A single tryptophan stands out at this site on subunit D of 1,2-phenylacetyl-CoA epoxidase, a surface of loops and short helical stretches that mixes nonpolar and acidic side chains. All structures and outcomes described here were computed, and none was measured.

Target sequence: MDVSKLNEKEKAVYDALAKVIDPELGVSLIDLGLIYKIDVDDQGVCKINWTLTTMGCPIIDVLTGSIYEAAMSIDGIKKCETKLVYYPQWTPDKMSREARMLLGIHL

Starting binder sequence: SSRVERIIRRMRRLADRFRSRNPRQFRVLERFIRRATRRIERFRRRRPSRARIEEYALSLLPKFLLLVEIHEISNRRQ

This is the structural model for those sequences.
Amino acid sequence: MDVSKLNEKEKAVYDALAKVIDPELGVSLIDLGLIYKIDVDDQGVCKINWTLTTMGCPIIDVLTGSIYEAAMSIDGIKKCETKLVYYPQWTPDKMSREARMLLGIHL
Amino acid sequence: SSRVERIIRRMRRLADRFRSRNPRQFRVLERFIRRATRRIERFRRRRPSRARIEEYALSLLPKFLLLVEIHEISNRRQ
């Protein structure tokens, strides 16, 4: 996802999602690279594509709710549609430098 | 012992392999295990079925192994 191409509402949603923490890893969803797409149209419909670090995650409902609440907290968002996607497959290369440092990964 | 305890012991045995040769990674893995143990304790207070607590504990292994694998990939010898 290219952050520089986000409009103002999409950037606000992005910043809110940066505060959503995976409770098992202790790292934000943005820093883990789990948010693939943020779209906010001119009617305030927000669409978020996201993924998982591993298959069979038992906290999908928790993360879905946290993503939804983060998006809906932003002024001008009228509806939020989350989509769990499996393509492209998540890899550790999608993590930010900060996330890699927190998890003890060197290059 | 219970299946939950076996899962925790498996993670601890894997973490212990790093104790002397990579103390930094050992601390990362130990932190994950401590966080997992606290979350399991918190979940038990809600009195979940045996199957639910075991499913939760089992789901922690892939995330733990991801941390182990990522470290081995980034190791200077690799």
């Amino acid at each position: 996802m290219d952050v520089s191409k986000l409009n103002e509402k999409e950037k606000a949603v992005y910043d809110a999602l940066a505060k959503v923490i995976d409770p098992e890893l202790g790292v934000s969803l943005i820093d883990l690279g789990l948010i693939y797409k943020i779209d906010v149209d001119d009617q305030g419909v927000c669409k978020i594509n996201w993924t998982l670090t591993t298959m069979g995650c038992p906290i999908i409902d928790v993360l879905t709710g946290s993503i939804y609440e983060a998006a809906m907290s932003i002024d001008g968002i009228k509806k939020c549609e989350t989509k769990l996607v499996y393509y492209p497959q998540w890899t550790p290369d999608k993590m930010s430098r900060e996330a890699r440092m927190l998890l003890g990964i060197h290059l | 012992s219970s299946r939950v305890e076996r899962i925790i012991r498996r993670m601890r045995r894997l973490a212990d392999r790093f104790r002397s040769r990579n103390p930094r990674q050992f601390r990362v893995l130990e932190r994950f295990i401590r966080r997992a143990t606290r979350r399991i304790e918190r979940f038990r207070r809600r009195r979940p079925s045996r199957a639910r607590i075991e499913e939760y504990a089992l789901s922690l292994l892939p995330k733990f192994l991801l941390l182990v694998e990522i470290h081995e990939i980034s190791n200077r010898r690799q």

The starting design, an arginine-rich minibinder of 78 residues in three helices, could not be placed reliably on the target. It served as the first reference, meaning the best design so far, on which each mutation was made and against which it was judged. Mutations always refer to the binder.

## Design 1: R24Q

R24, in helix 2, had no assignable contacts when it was replaced by neutral glutamine. Against the target, the variant was predicted to perform on par with the reference. Its placement remained uncertain, and the mutation was not kept.

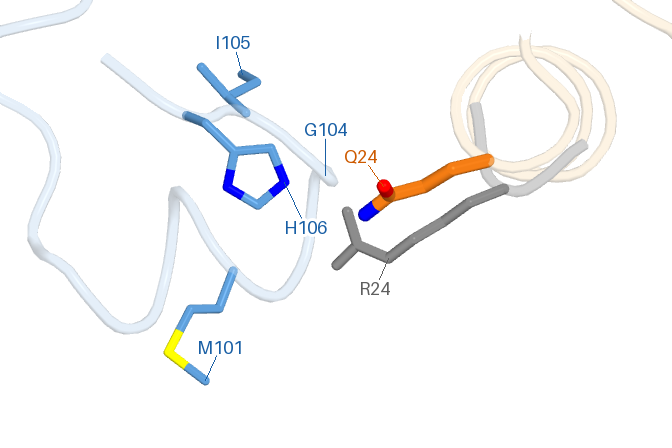
R24Q near target M101, G104, I105 and H106, with the old side chain in gray, the new one in orange and target residues in blue. In every panel, a dashed line is a polar contact in that particular model; the text goes by what most predictions agree on, which may be fewer bonds.

## Design 2: L67S

L67, a helix 3 leucine with no established partner, became a small, polar serine. L67S appeared to impair predicted binding and was discarded. No reliable binding mode emerged, although the loss of nonpolar surface was a plausible cause.

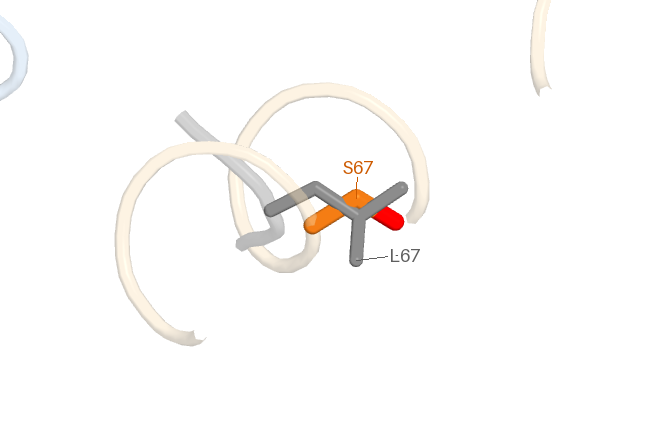
L67S, with the old binder laid onto the new pose and no target residue near enough to draw.

## Design 3: R24K

Lysine retained the positive charge of R24, whose partners were unknown. By the model's reckoning, the variant was about as good a binder as the reference. It too lacked a settled position, and arginine stayed.

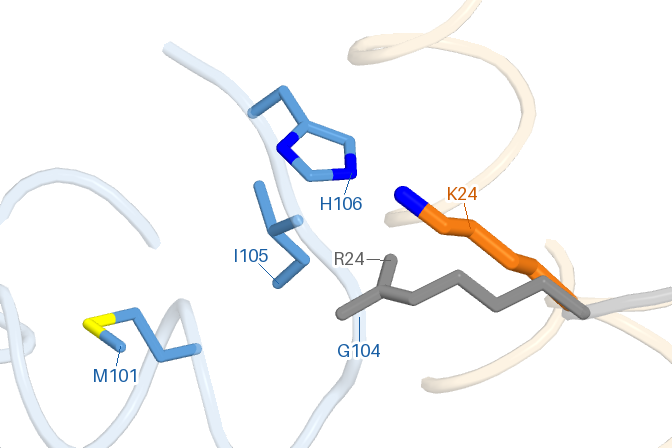
R24K beside target M101, G104, I105 and H106.

## Design 4: R12E

This mutation reversed the charge of R12 in helix 1, for which no contacts could be assigned. Computed performance was level with the reference. Trading a basic side chain for an acidic one here did not define the complex, and the change was dropped.

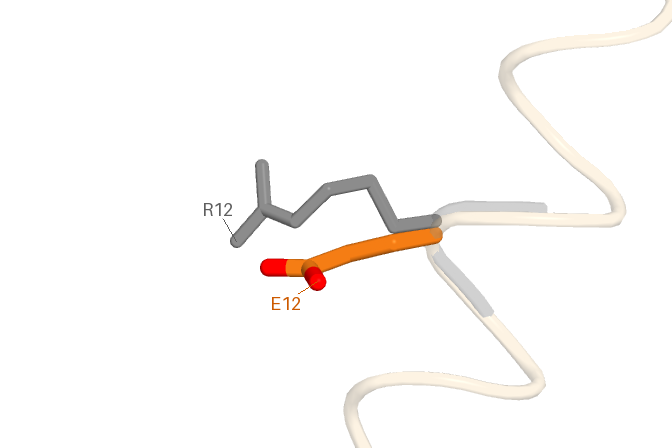
R12E, with no target residue within drawing range.

## Design 5: L67M

L67, still without a known partner, was exchanged for the longer, unbranched methionine. The mutation appeared to weaken modelled binding and was set aside. The placement stayed unresolved, but the result suggested that nonpolar character alone was insufficient here.

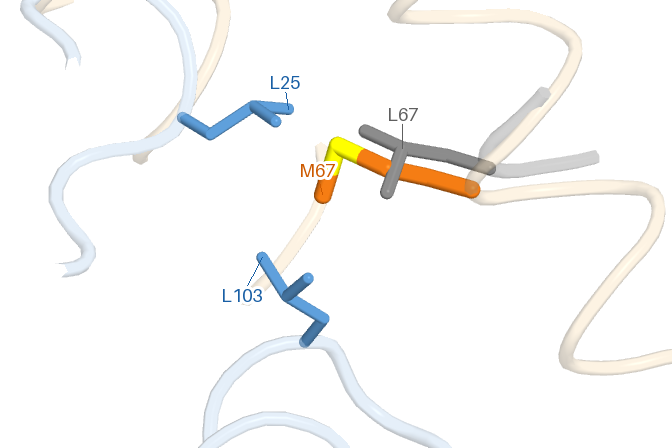
L67M with target L25 and L103.

## Design 6: R24A

Alanine removed most of the R24 side chain, which had no defined contacts. The model rated this variant about equal to the reference and again could not place it. With glutamine, lysine and alanine all tolerated, neither charge nor length seemed to matter in this background. R24 was retained.

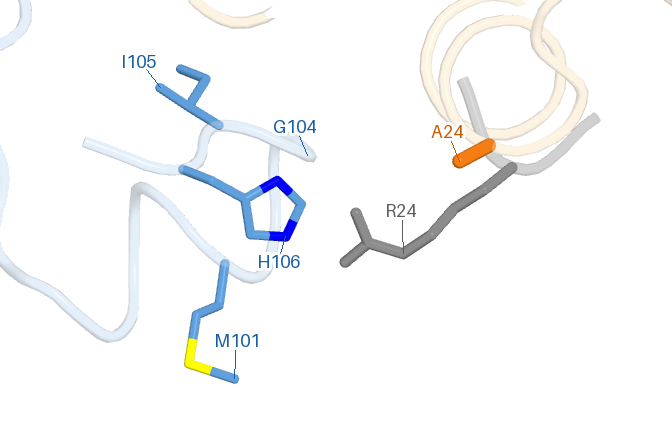
R24A alongside target M101, G104, I105 and H106.

## Design 7: R77N

R77, at the end of helix 3 and with no identified partner, became asparagine. The variant was predicted to perform much like the reference. Its orientation on the target remained in doubt, and it was not adopted.

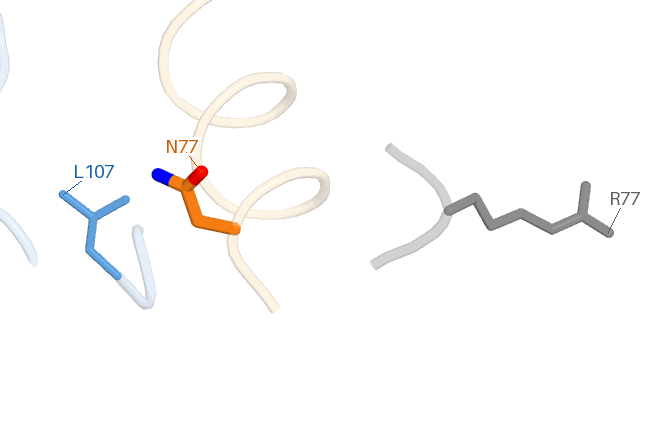
R77N near target L107, with the old binder superposed on the new pose.

## Design 8: L67H

Histidine put a polar ring in place of L67, whose contacts were undetermined. L67H appeared to reduce predicted binding, so leucine stayed. No dependable contacts resulted, and the ring may have been a poor substitute in both shape and polarity.

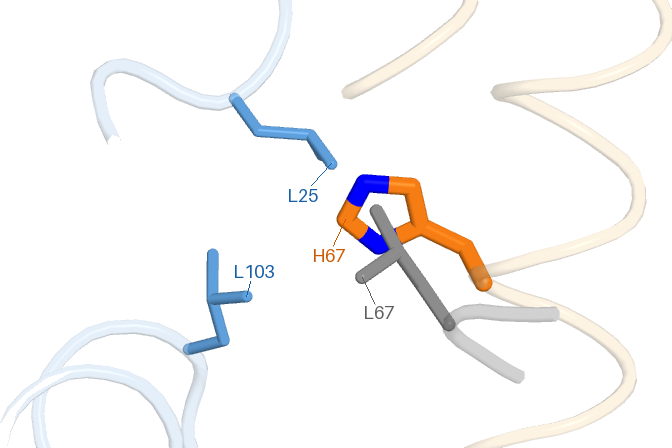
L67H with target L25 and L103.

## Design 9: L67R

The same leucine, its partners still undefined, was changed to a long, charged arginine. By the model's reckoning, this was a weaker binder than the reference, and it was discarded. The complex was again uncertain, though a charge would be costly if this position needed to be buried.

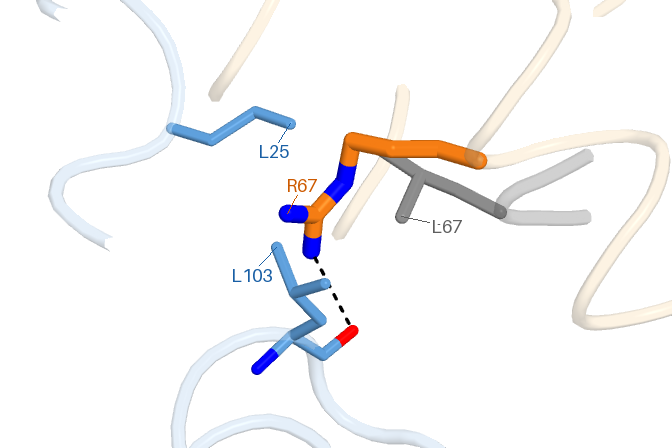
L67R next to target L25 and L103.

## Design 10: L67V

Valine offered a shorter branched hydrocarbon in place of L67, which had no assigned contacts. Predicted performance matched the reference, and the mutation was not kept. Although the binder remained unplaced, the series suggested a preference for a branched aliphatic side chain, since serine, methionine, histidine and arginine had all fared worse.

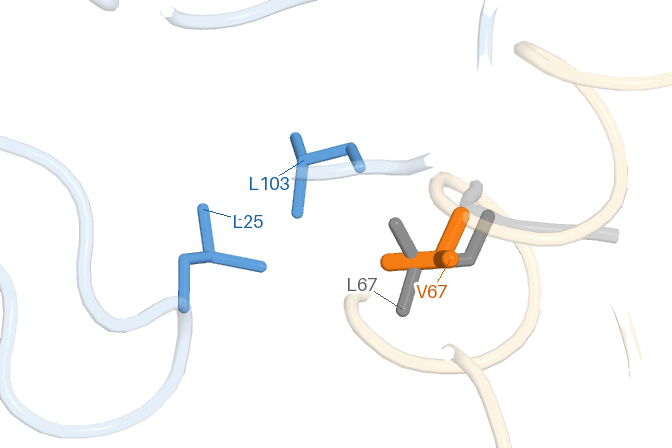
L67V with target L25 and L103.

## Design 11: F32K

F32, an aromatic residue of helix 2 without established contacts, became lysine. F32K appeared to impair computed binding and was dropped. With no trustworthy complex, it was unclear whether the lost ring had served the interface or the binder's own fold.

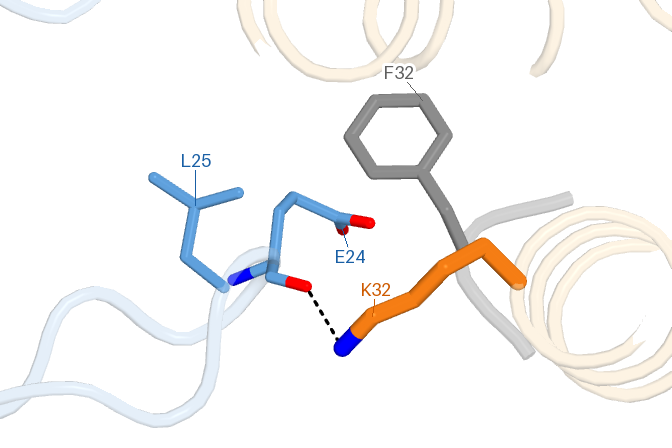
F32K beside target E24 and L25.

## Design 12: S74D

Aspartate introduced a negative charge at S74, late in helix 3, where no partner was known. The model judged the variant about as good a binder as the reference. The added charge did not settle its position, and serine was retained.

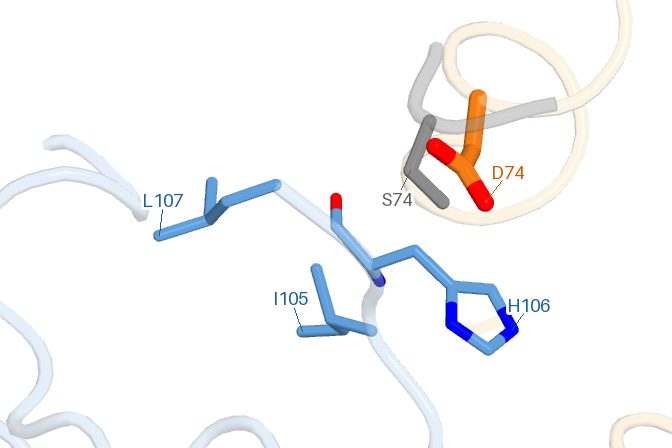
S74D near target I105, H106 and L107.

## Design 13: R35S

R35 in helix 2, also without assignable contacts, was shortened to serine. The variant was predicted to perform worse than the reference and was discarded. Its placement was unreliable, so any role for arginine's reach or charge remained conjecture.

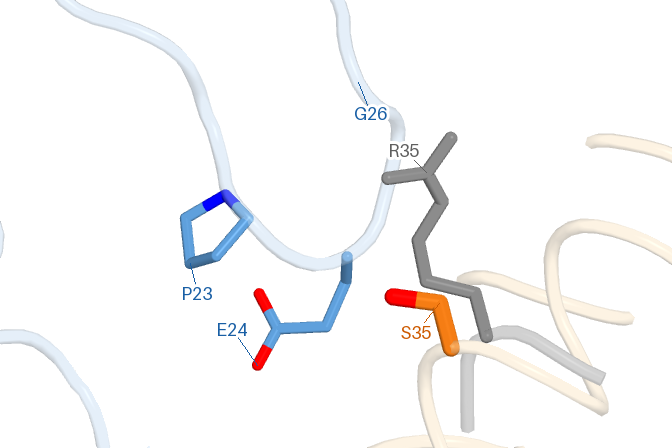
R35S with target P23, E24 and G26.

## Design 14: H71Y

H71 in helix 3, with no defined partner, was replaced by tyrosine. H71Y appeared to improve predicted binding greatly and became the reference. The binder now took up a well-defined position, in which Y71 lay against target L103 and hydrogen-bonded to its backbone. Tyrosine probably suited this helical part of the target because its ring could cover the leucine while its hydroxyl reached the main chain.

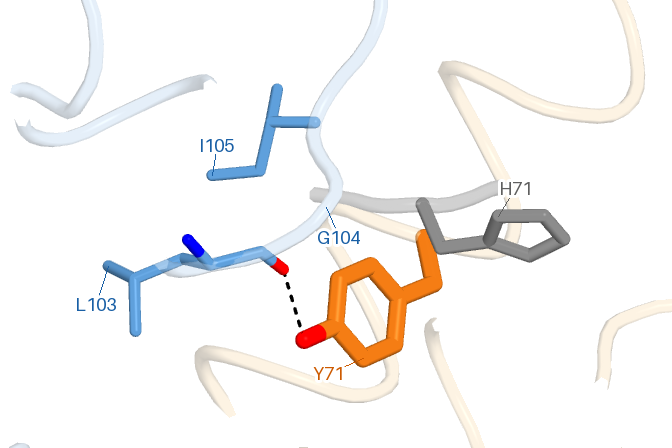
H71Y with target L103, G104 and I105.

## Design 15: Y71F

Phenylalanine removed the hydroxyl from Y71, which had contacted both the side chain and the backbone of target L103. By the model's reckoning, the variant was a weaker binder than the reference, so tyrosine stayed. F71 rested against target L103 and I105 but made no hydrogen bond. The ring thus seemed sufficient for packing, with the hydroxyl providing a further benefit.

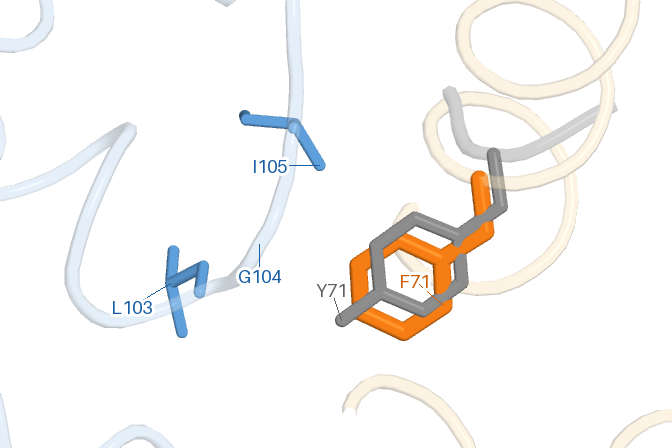
Y71F with target L103, G104 and I105.

## Design 16: L67S

Serine was tested again at L67, which in the current reference leaned against target L25. The variant was predicted to perform far worse and was rejected. The binder could no longer be placed with confidence. Loss of a nonpolar contact between the leucines was the likely cause, consistent with the earlier preference for leucine or valine here.

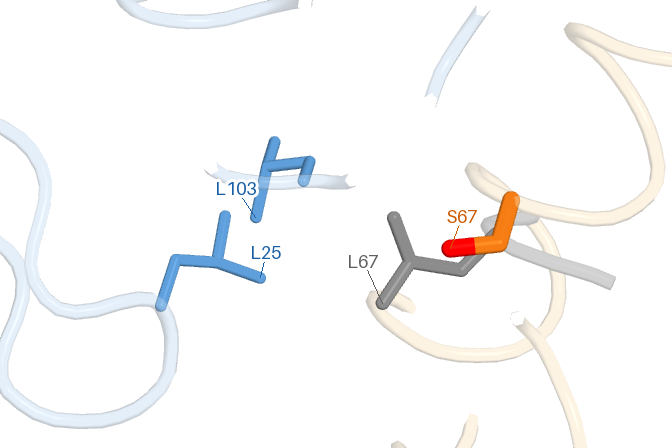
L67S in the Y71 background, with target L25 and L103.

## Design 17: S59A

S59 in helix 3, which sat against target P58, became alanine. S59A appeared to improve modelled binding and was carried forward. A59 kept the proline contact, while binder R35 gained a hydrogen bond to the backbone of target E24. A methyl group probably suited the nonpolar proline ring better than a hydroxyl did, and alanine may also have steadied the helix.

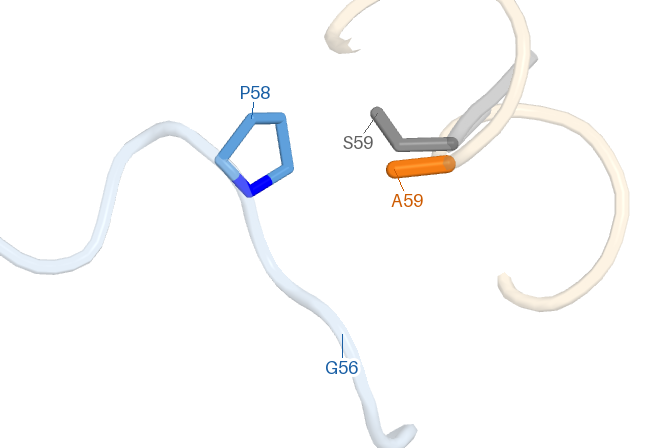
S59A beside target G56 and P58.

## Design 18: A36P

Proline was introduced into helix 2 at A36, which had no persistent contact with the target. The model rated the variant a far weaker binder than the reference, and it was discarded. P36 only grazed target E24. Binder R35 lost its hydrogen bond and packing with that residue, and binder L66 lost contact with target W90. Proline lacks the amide hydrogen that a helix needs, so it probably distorted helix 2 and disturbed the interface as far away as helix 3.

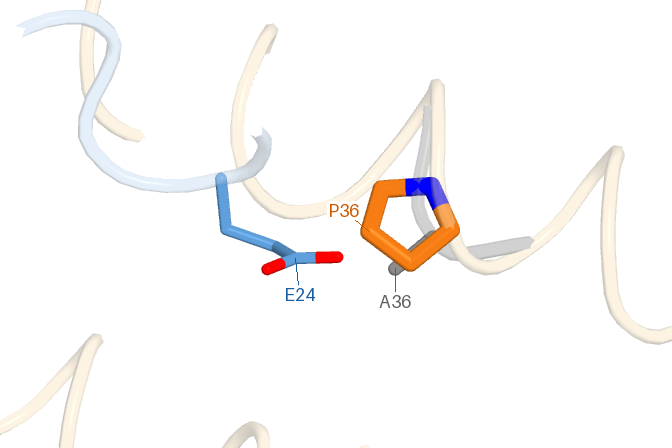
A36P near target E24, with the old binder laid onto the new pose.

## Design 19: L58E

Binder L58 in helix 3, which did not consistently touch the target, became glutamate. The variant was predicted to perform better and became the reference. E58 made no lasting target contact either, so the contacts did not explain the gain. An acidic residue may have helped the arginine-rich helices internally, but this was not tested.

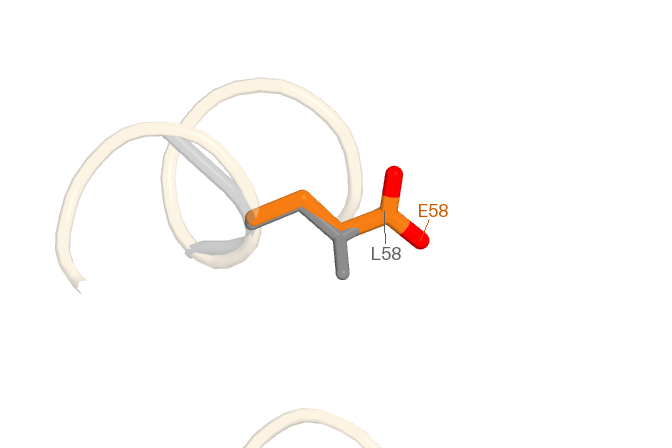
L58E, with no target residue close enough to be drawn.

## The resulting design

The best design overall carried H71Y, S59A and L58E. Its predicted binding was far better than that of the starting design, and its interface was modelled with confidence.

Final binder sequence: SSRVERIIRRMRRLADRFRSRNPRQFRVLERFIRRATRRIERFRRRRPSRARIEEYAEALLPKFLLLVEIYEISNRRQ

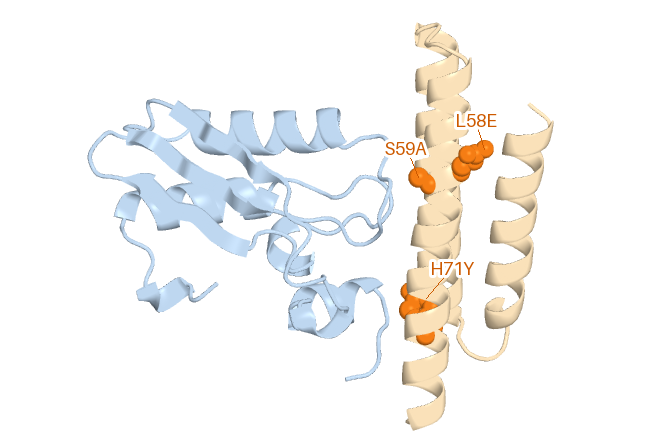
The whole final complex, with the target in pale blue, the binder in pale orange and side chains that differ from the start as orange spheres.

## What the predictions favored

Helix 3 carried most of the modelled interface. The predictions favored tyrosine at binder position 71, where it packed against target L103 and I105 and hydrogen-bonded to the L103 backbone. They also favored a branched aliphatic residue at 67, facing target L25, and alanine over serine at 59, against target P58. Glutamate was preferred to leucine at binder position 58, for no evident interfacial reason.

In helix 2, binder F32 lay against target E24 and L25, and R35 bonded to the E24 backbone. Both were preferred to the one substitute tried at each, although those tests preceded a defined complex. Binder R24 bonded to the backbone of target M101 and S74 to that of H106, and their tolerance of mutation was likewise seen only at that earlier stage.

Other contacts were never tested by mutation. Binder K63 formed salt bridges with target D22 and E24, and Y56 hydrogen-bonded to E24. Binder L66 covered target T53, T54 and W90, I70 met P92 and I105, and V28 met L103. Binder Q25 bonded to the backbone of target G104, and N75 to H106.

Overall, the predictions favored well-fitted nonpolar side chains over the target's leucines and prolines, supported by hydrogen bonds to its exposed backbone and a basic residue near its acidic loop. They disfavored polar, charged or unbranched residues at binder position 67, removal of the Y71 hydroxyl, and proline within helix 2, even at a position with no steady target contact.